Substitutions in a nanobody designed against an Actinomycetota VOC domain-containing protein

Target, a VOC domain-containing protein from Actinomycetota: MPHGDITHLDIPVNDFGKATAFYRDLFGWDIQEYPGFEGYPMWQAPNKVSGGGLADRATSPTKHPVAFVEVDSIDDVLAKATAAGGQIVSEKMPIDATSWLATFQDPDGNVIGLYEGRTDTSEQG

Starting nanobody (VHH): QVQLVESGGGMVQPGGSLRLSCAASGFTFKDYSMSWVRRAPGKGPEWVSTIYRDGSKTSYAESVEGRFTISRDNAKNTLYLQMNSLKPEDTALYYCAKKGGYYEFVYRNYWGQGTQVTVSS

Structure prediction before any mutation:
């Protein structure tokens, strides 16, 4: 997993059906709901690498897209960000057995998301 | 606007049972998967269990599988966690979470206040 890649973009939307049609037509995104994340349509770009989700705008903390950067260690990144003038917004939180999320605010006030996910392949070096 | 209120915690001896409840409001509960997460003293949060929107499938952390049962009542907008064969290591603040957007999930305003479970002799 490439540390530093933006692999997930949350987009707050008013109407899941209309937004799904809009982005499918415009960009050819594959948009589906997955088990364990029902109510949160997830999109995947044609390259099968870029992806994200459609969040309910009425309950989203922000009305703008939020990028989640894939990282090797949320703990390490949050420590470095804090030391460099950032602020933790949401501590490291598990979304399932193998995946975690966090958010921080950079020195300019932008909210940046972090994603850490693993399969049990830790010996690959 | 999203509100999650946990209850049912308490003190119990090892081997005992408790049933936690989470009352949800401010969103269409039946449309979302839901999770339980816990935080033990001095530890980071640990995922416990997830249930699908219609209750058809459940998943559990290895440490609780076979002892805990997640369930939901969509007519009452309520999530449950039945905890059996409790151990001292289950001592934690338990809270429920809506499995919506990633930022929504991690943003503190959408998490419940939690209910304390203490397992000690």
């Amino acid at each position: 997993m490439p540390h530093g890649d933006i692999t997930h973009l949350d987009i707050p939307v008013n109407d899941f059906g209309k937004a799904t049609a809009f982005y499918r037509d415009l960009f050819g995104w594959d948009i589906q709901e997955y088990p364990g994340f029902e109510g949160y349509p997830m999109w995947q770009a044609p390259n099968k690498v870029s992806g994200g989700g459609l969040a309910d705008r009425a309950t989203s903390p922000t009305k703008h897209p939020v990028a989640f950067v894939e990282v090797d260690s949320i703990d390490d990144v949050l420590a470095k960000a804090t030391a460099a003038g950032g602020q933790i917004v949401s501590e490291k939180m598990p979304i399932d057995a193998t995946s975690w999320l966090a958010t921080f605010q950079d020195p300019d006030g932008n909210v940046i998301g972090l994603y850490e996910g693993r399969t049990d392949t830790s010996e690959q070096g | 606007q999203v509100q999650l209120v946990e209850s049912g915690g308490g003190m119990v001896q090892p081997g005992g049972s408790l049933r936690l409840s989470c009352a949800a409001s401010g969103f269409t509960f039946k449309d979302y998967s839901m999770s339980w997460v816990r935080r033990a003293p001095g530890k980071g949060p640990e995922w416990v269990s997830t249930i699908y929107r219609d209750g058809s499938k459940t998943s559990y952390a290895e440490s609780v599988e076979g002892r805990f049962t997640i369930s939901r009542d969509n007519a009452k907008n309520t999530l449950y966690l039945q905890m059996n064969s409790l151990k001292p290591e289950d001592t934690a603040l338990y809270y429920c979470a809506k499995k919506g957007g990633y930022y929504e999930f991690v943003y503190r305003n959408y998490w419940g206040q939690g209910t304390q479970v203490t397992v000690s002799s």

The site combines target strands bearing H8, F68, I95 and L101 with loops spanning E33 to Y40 and T59 to T62. The binder's CDR3 lies across the strands and reaches both loops, CDR1 and CDR2 meet the first loop, and the framework covers target M93 and P94. All structures and binding effects described here are computed, not measured. Numbering is sequential along each chain rather than by an antibody scheme, and substituted positions are always the binder's.

The first variant changes Y to W at position 52, Y to F at position 102 and F to P at position 105. Binder Y52 rests on target P35, G36 and E38, binder Y102 on a patch including target H8, Y40 and F68, and binder F105 on target P94 and I95. The predicted interaction is greatly weakened, and the starting sequence remains the working design. No reliable pose emerges; proline may distort CDR3, but its effect is not isolated.

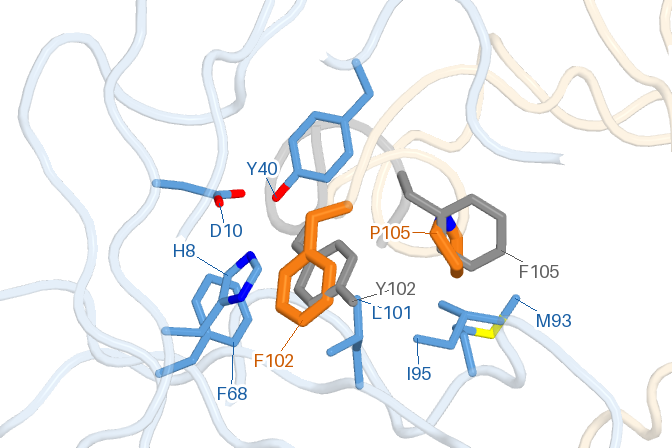
Y to F at position 102 and F to P at position 105, with old side chains gray, new ones orange and target residues, including Y40, F68 and I95, blue. These views use one predicted model apiece and draw its polar contacts as dashes; some don't hold up in repeat predictions, and the text doesn't count them.

A single substitution changes K to M at position 99, in CDR3, where lysine touches target F37 and hydrogen-bonds to the target I95 backbone. Engineered into the working design, it tightens predicted binding greatly and is carried forward. Methionine gives up the hydrogen bond but packs against both residues, and binder T50 gains contact with target G36. These hydrophobic surroundings probably suit an uncharged chain, which avoids the cost of stripping water from a charge.

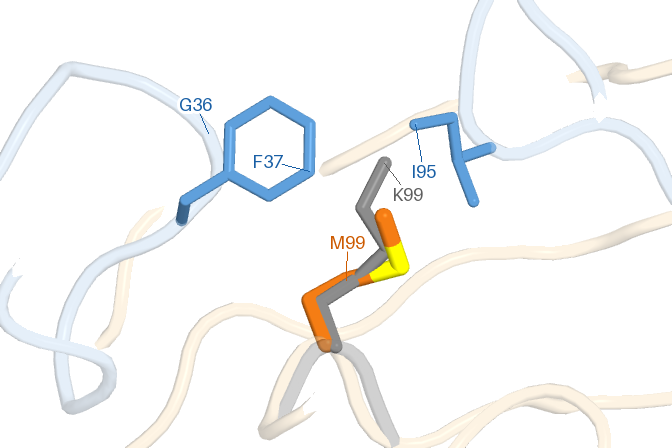
K to M at position 99, with target G36, F37 and I95.

The next variant changes Y to F at position 52, the CDR2 ring lying against target P35, G36 and E38. Computed binding comes out about equal to that of the working design, so tyrosine stays. Phenylalanine makes the same contacts, suggesting that the hydroxyl adds little.

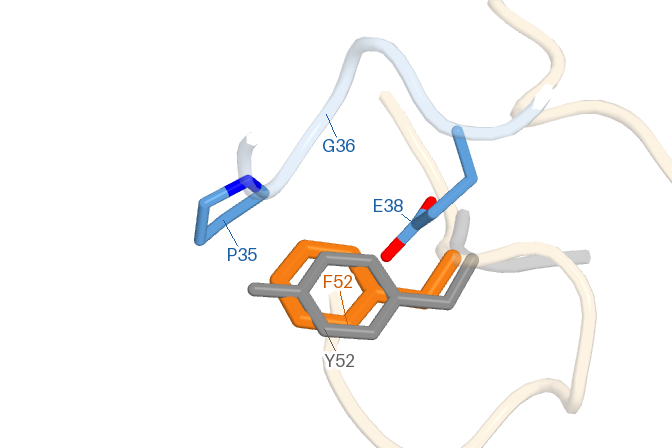
Y to F at position 52, with target P35, G36 and E38.

Another changes G to L at position 100, where glycine only grazes target Y40. Its modelled binding is judged far worse than the working design's, and it is dropped. The complex cannot be placed with confidence. CDR3 may need glycine's small size or unusual backbone angles here, even though the residue makes little contact.

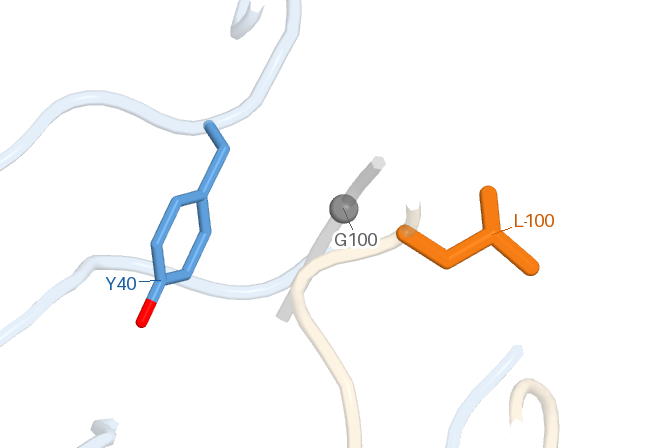
G to L at position 100, beside target Y40.

Three substitutions come together: R to K at position 53, F to M at position 105 and V to A at position 106. The arginine forms a salt bridge with target E33, the phenylalanine covers target P94 and I95, and the valine touches target S90 and L101. The variant is flagged as probably looser in predicted binding and is not kept. The salt bridge disappears, methionine shifts toward target F37 and L101, and alanine lacks valine's backbone hydrogen bond to target S90. Any of these could contribute.

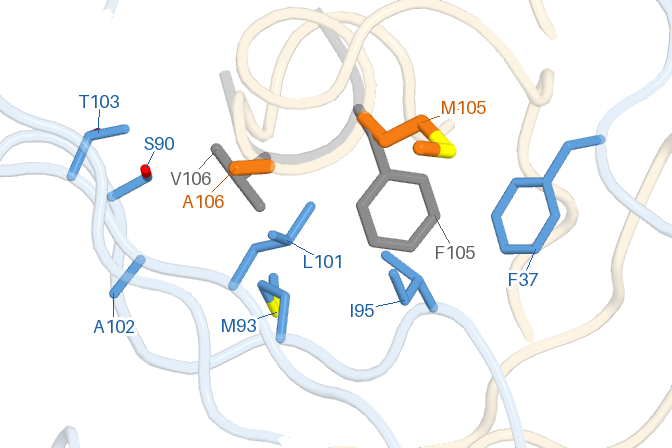
V to A at position 106 and F to M at position 105, with target F37, S90, I95 and L101.

A related variant combines S to A at position 33 with R to K at position 53 and V to A at position 106. The CDR1 serine touches target G36 and hydrogen-bonds to the target E38 backbone, while arginine and valine start as above. Put simply, this binder is expected to stick less tightly, and the working design stands. Lysine keeps the salt bridge this time, but its backbone bond to target E38 goes, as do serine's side-chain bond and valine's packing. A lost salt bridge therefore cannot explain both lysine variants.

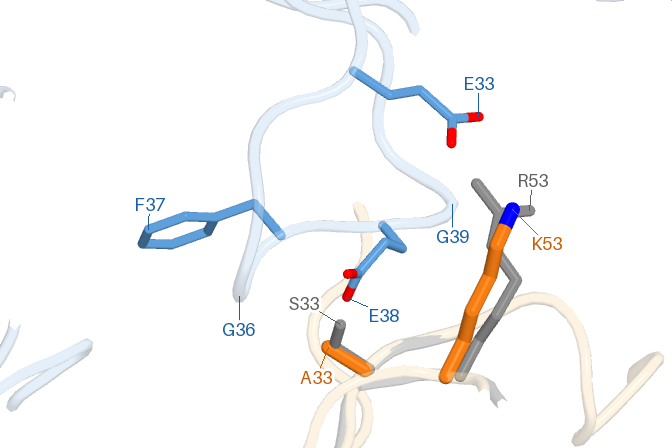
S to A at position 33 and R to K at position 53, with target E33, G36 and E38.

S to A at position 33 is next joined by G to Q at position 100 and N to D at position 109. Serine meets target G36 and E38, glycine brushes target Y40, and asparagine has no steady partner. The computed interaction is greatly weakened, and none is retained. There is no dependable pose to inspect, although the result fits a need for glycine at position 100.

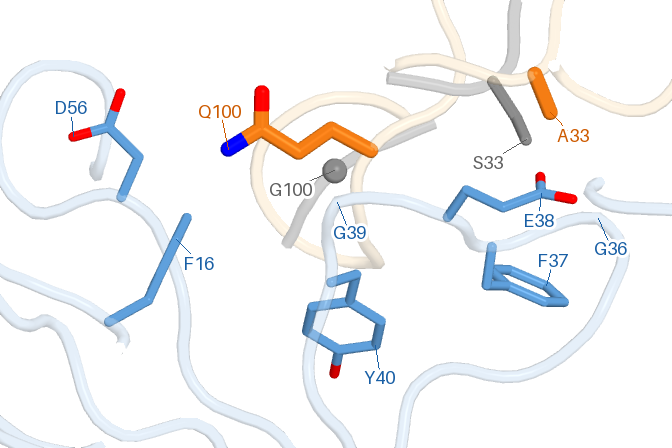
S to A at position 33 and G to Q at position 100, with target G36, E38 and Y40.

Another variant changes E to G at position 104, where glutamate lies against target T59 and hydrogen-bonds to it. Introduced into the working design, this loosens predicted binding greatly, so glutamate stays. No convincing pose is found. Removing the side chain may both release an anchor and leave CDR3 too flexible.

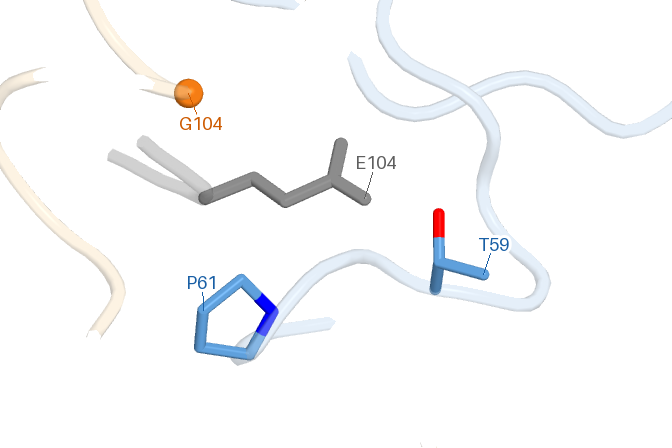
E to G at position 104, laid onto the earlier design's pose, with target T59 and P61.

S to A at position 33 and V to A at position 106 now accompany Y to N at position 107. Serine contacts target G36 and E38, valine target S90 and L101, and tyrosine target P61. Predicted binding comes out far stronger, and this becomes the working design. Binder A33 keeps the backbone bond to target E38, and binder N107 still meets target P61. Binder A106 moves to target A102, its backbone bonding to target T103 instead of S90. Binder F105 gains target L101, and the backbone bond of binder Y102 switches from target D10 to Y40. Smaller side chains may let CDR3 settle against the strands. Both alanines also appeared in a weaker-ranked variant, so neither can be credited alone.

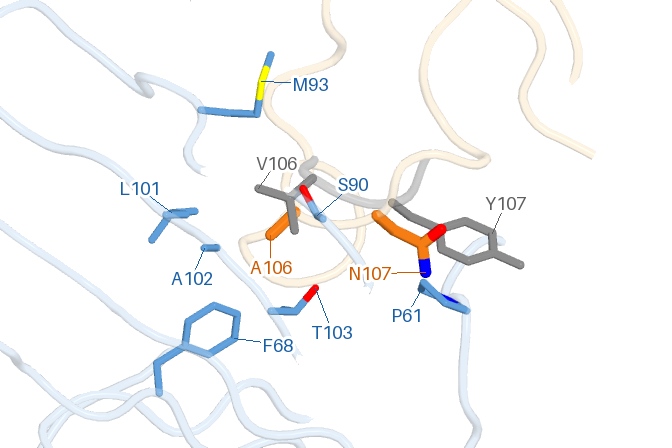
V to A at position 106 and Y to N at position 107, with target P61, S90, A102 and T103.

The following variant changes R to I at position 108, where arginine skims target I88, V89 and S90. Its modelled binding is judged about equivalent to the working design's, and arginine remains. Isoleucine only brushes target V89, suggesting that this position is peripheral.

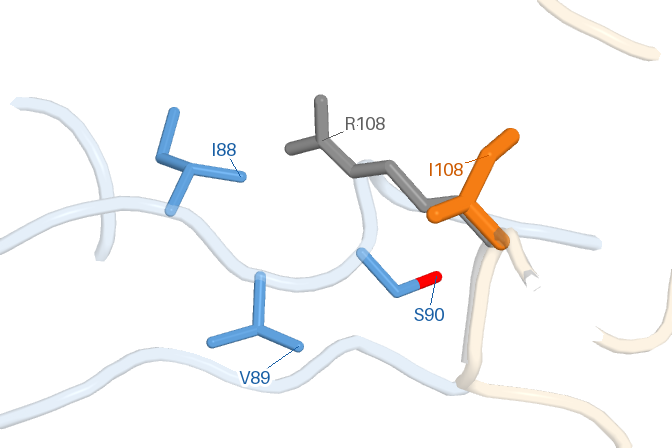
R to I at position 108, with target I88, V89 and S90.

Another combines F to T at position 27, G to I at position 101 and Y to M at position 103. Phenylalanine and glycine lightly touch target T59 and Y40, respectively, while tyrosine sits among target P61, T62, V66, F68, T103 and V111. Prediction flags it as probably far looser, and it is set aside. Threonine makes no steady contact, isoleucine meets target Y40 and A55, and methionine leaves target T62, T103 and V111 for neighbours including P12 and A55. Binder E104 also approaches the like-charged target D56. Loss of the ring, loop distortion and repulsion are all plausible causes.

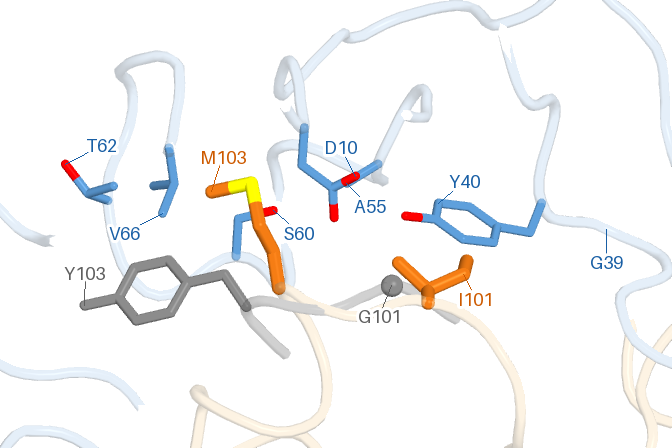
Y to M at position 103 and G to I at position 101, with target D10, Y40, A55 and V66.

A single substitution changes N to T at position 107, where asparagine rests on target P61. Put simply, it is predicted to make the binder stick far less tightly, and asparagine is kept. Threonine still touches target P61, but binder A106 returns from target A102 and T103 to S90, and binder F105 loses target L101. Asparagine thus seems to support the neighbouring loop conformation in a way that branched threonine does not.

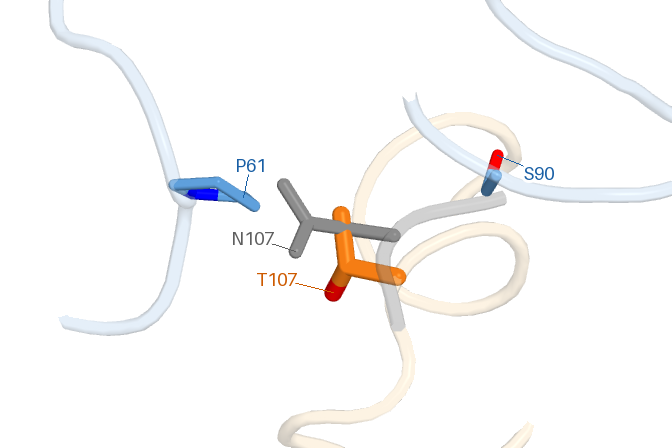
N to T at position 107, with target P61 and S90.

The next variant changes K to D at position 57, Y to L at position 102 and F to I at position 105. Lysine has no steady contact, tyrosine lies among target H8, F37, Y40, F68, I95, L101 and Y115, and phenylalanine covers target M93 to I95 and L101. The modelled interaction is greatly weakened, and the working design stands. Aspartate also finds no partner. Leucine loses target F37, I95 and Y115 and the backbone bond to Y40, while isoleucine trades target M93 and P94 for F37. The smaller chains probably cover this broad hydrophobic surface less well than rings.

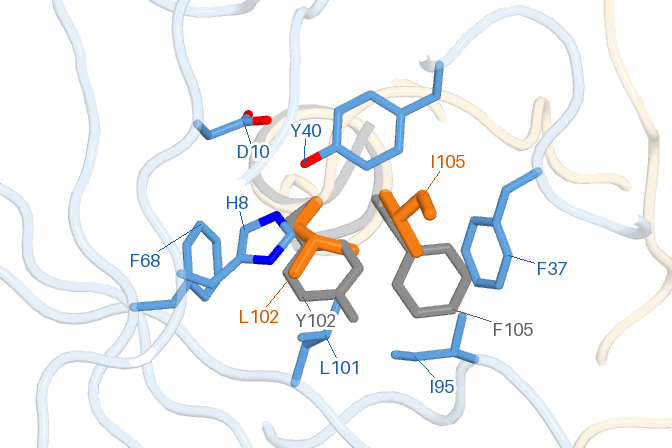
Y to L at position 102 and F to I at position 105, with target F37, Y40, F68 and I95.

Y to F at position 52 returns with K to R at position 98 and Y to M at position 102. Binder Y52 touches target P35 and E38, binder K98 hydrogen-bonds to target T59, and binder Y102 fills the patch just described. Built into the working design, these loosen computed binding greatly and are dropped. Phenylalanine keeps its partners, arginine loses the hydrogen bond, and methionine misses target F37, Y40 and I95. Binder A106 also leaves target A102 and T103. Since phenylalanine alone was roughly neutral earlier, positions 98 and 102 are the likelier causes.

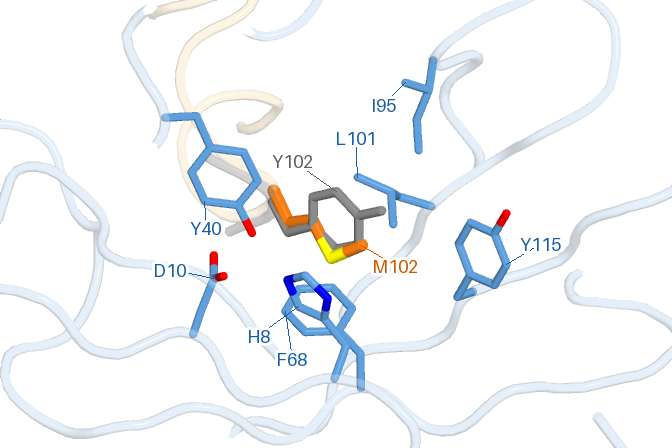
Y to M at position 102, with target H8, Y40, F68, I95 and Y115.

Another variant changes T to Q at position 50, G to I at position 100 and Y to N at position 110. Threonine grazes target G36, glycine grazes target Y40 and A55, and tyrosine lies on target T59 and P61, bonding to the T59 backbone. Predicted binding comes out far weaker, and nothing is adopted. Glutamine gains a bond to the target G36 backbone, but isoleucine and asparagine scarcely reach the target. Binder V2 and K98 lose target T59, and binder E104 nears target D56. Both the lost grip on T59 and the replacement of glycine may matter.

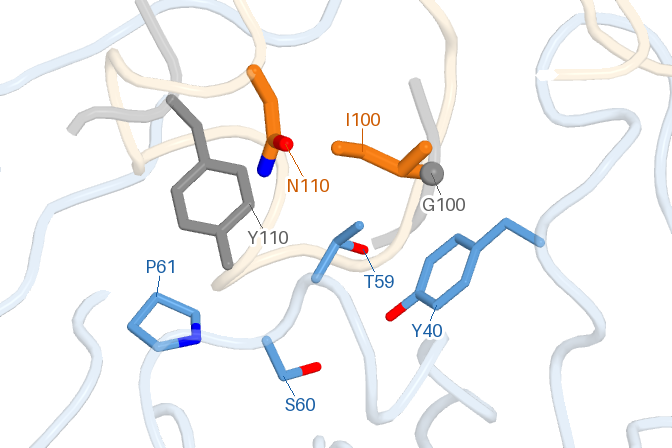
Y to N at position 110 and G to I at position 100, with target Y40, T59 and P61.

A further variant changes A to L at position 33, G to Q at position 100 and N to Y at position 107. Alanine meets target G36 and E38, glycine skims target Y40 and A55, and asparagine touches target P61. Its computed binding is judged far worse, and the working design is unchanged. Without a trustworthy pose the cause is unresolved, though single substitutions have already shown positions 100 and 107 to be sensitive.

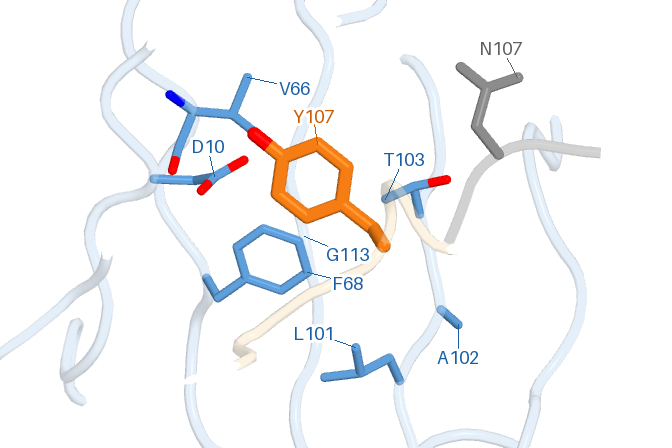
N to Y at position 107, laid onto the earlier design's pose, with target V66, F68 and T103.

The best design overall carries S to A at position 33, K to M at position 99, V to A at position 106 and Y to N at position 107. It is predicted to bind far better than the start, with a confidently modelled interface.

Its sequence: QVQLVESGGGMVQPGGSLRLSCAASGFTFKDYAMSWVRRAPGKGPEWVSTIYRDGSKTSYAESVEGRFTISRDNAKNTLYLQMNSLKPEDTALYYCAKMGGYYEFANRNYWGQGTQVTVSS

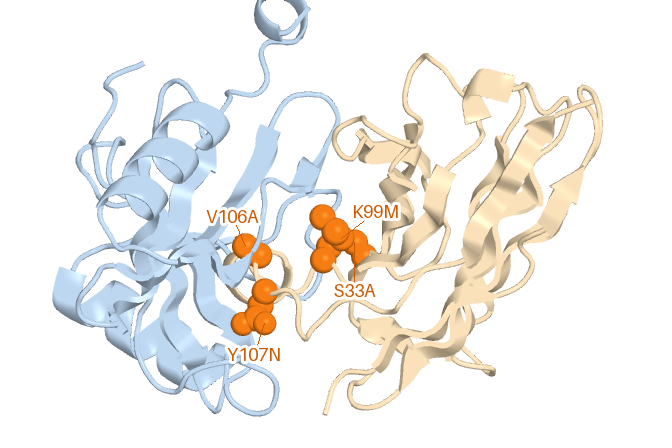
The whole final complex, with the target pale blue, the binder pale orange and side chains that differ from the start as orange spheres.

Against this target, the predictions favor a CDR3 that covers the hydrophobic surface around target F37, F68, I95 and L101, using methionine rather than lysine at binder position 99. They also appear to favor aromatic binder Y102, Y103 and F105, although these were replaced only in combinations. Target T59 is best held by hydrogen-bonding side chains, most clearly binder E104 and probably K98 and Y110. Loop shape seems to matter too: glycine is favored at binder position 100 and asparagine at 107, with a small A106 beside target A102 and T103. At the edge, binder A33 and R53 suit the acidic target loop, while position 52 accepts tyrosine or phenylalanine and position 108 arginine or isoleucine. The predictions argue against adding bulk at binder position 100, placing threonine at 107, removing the central rings or giving up the contacts with target T59.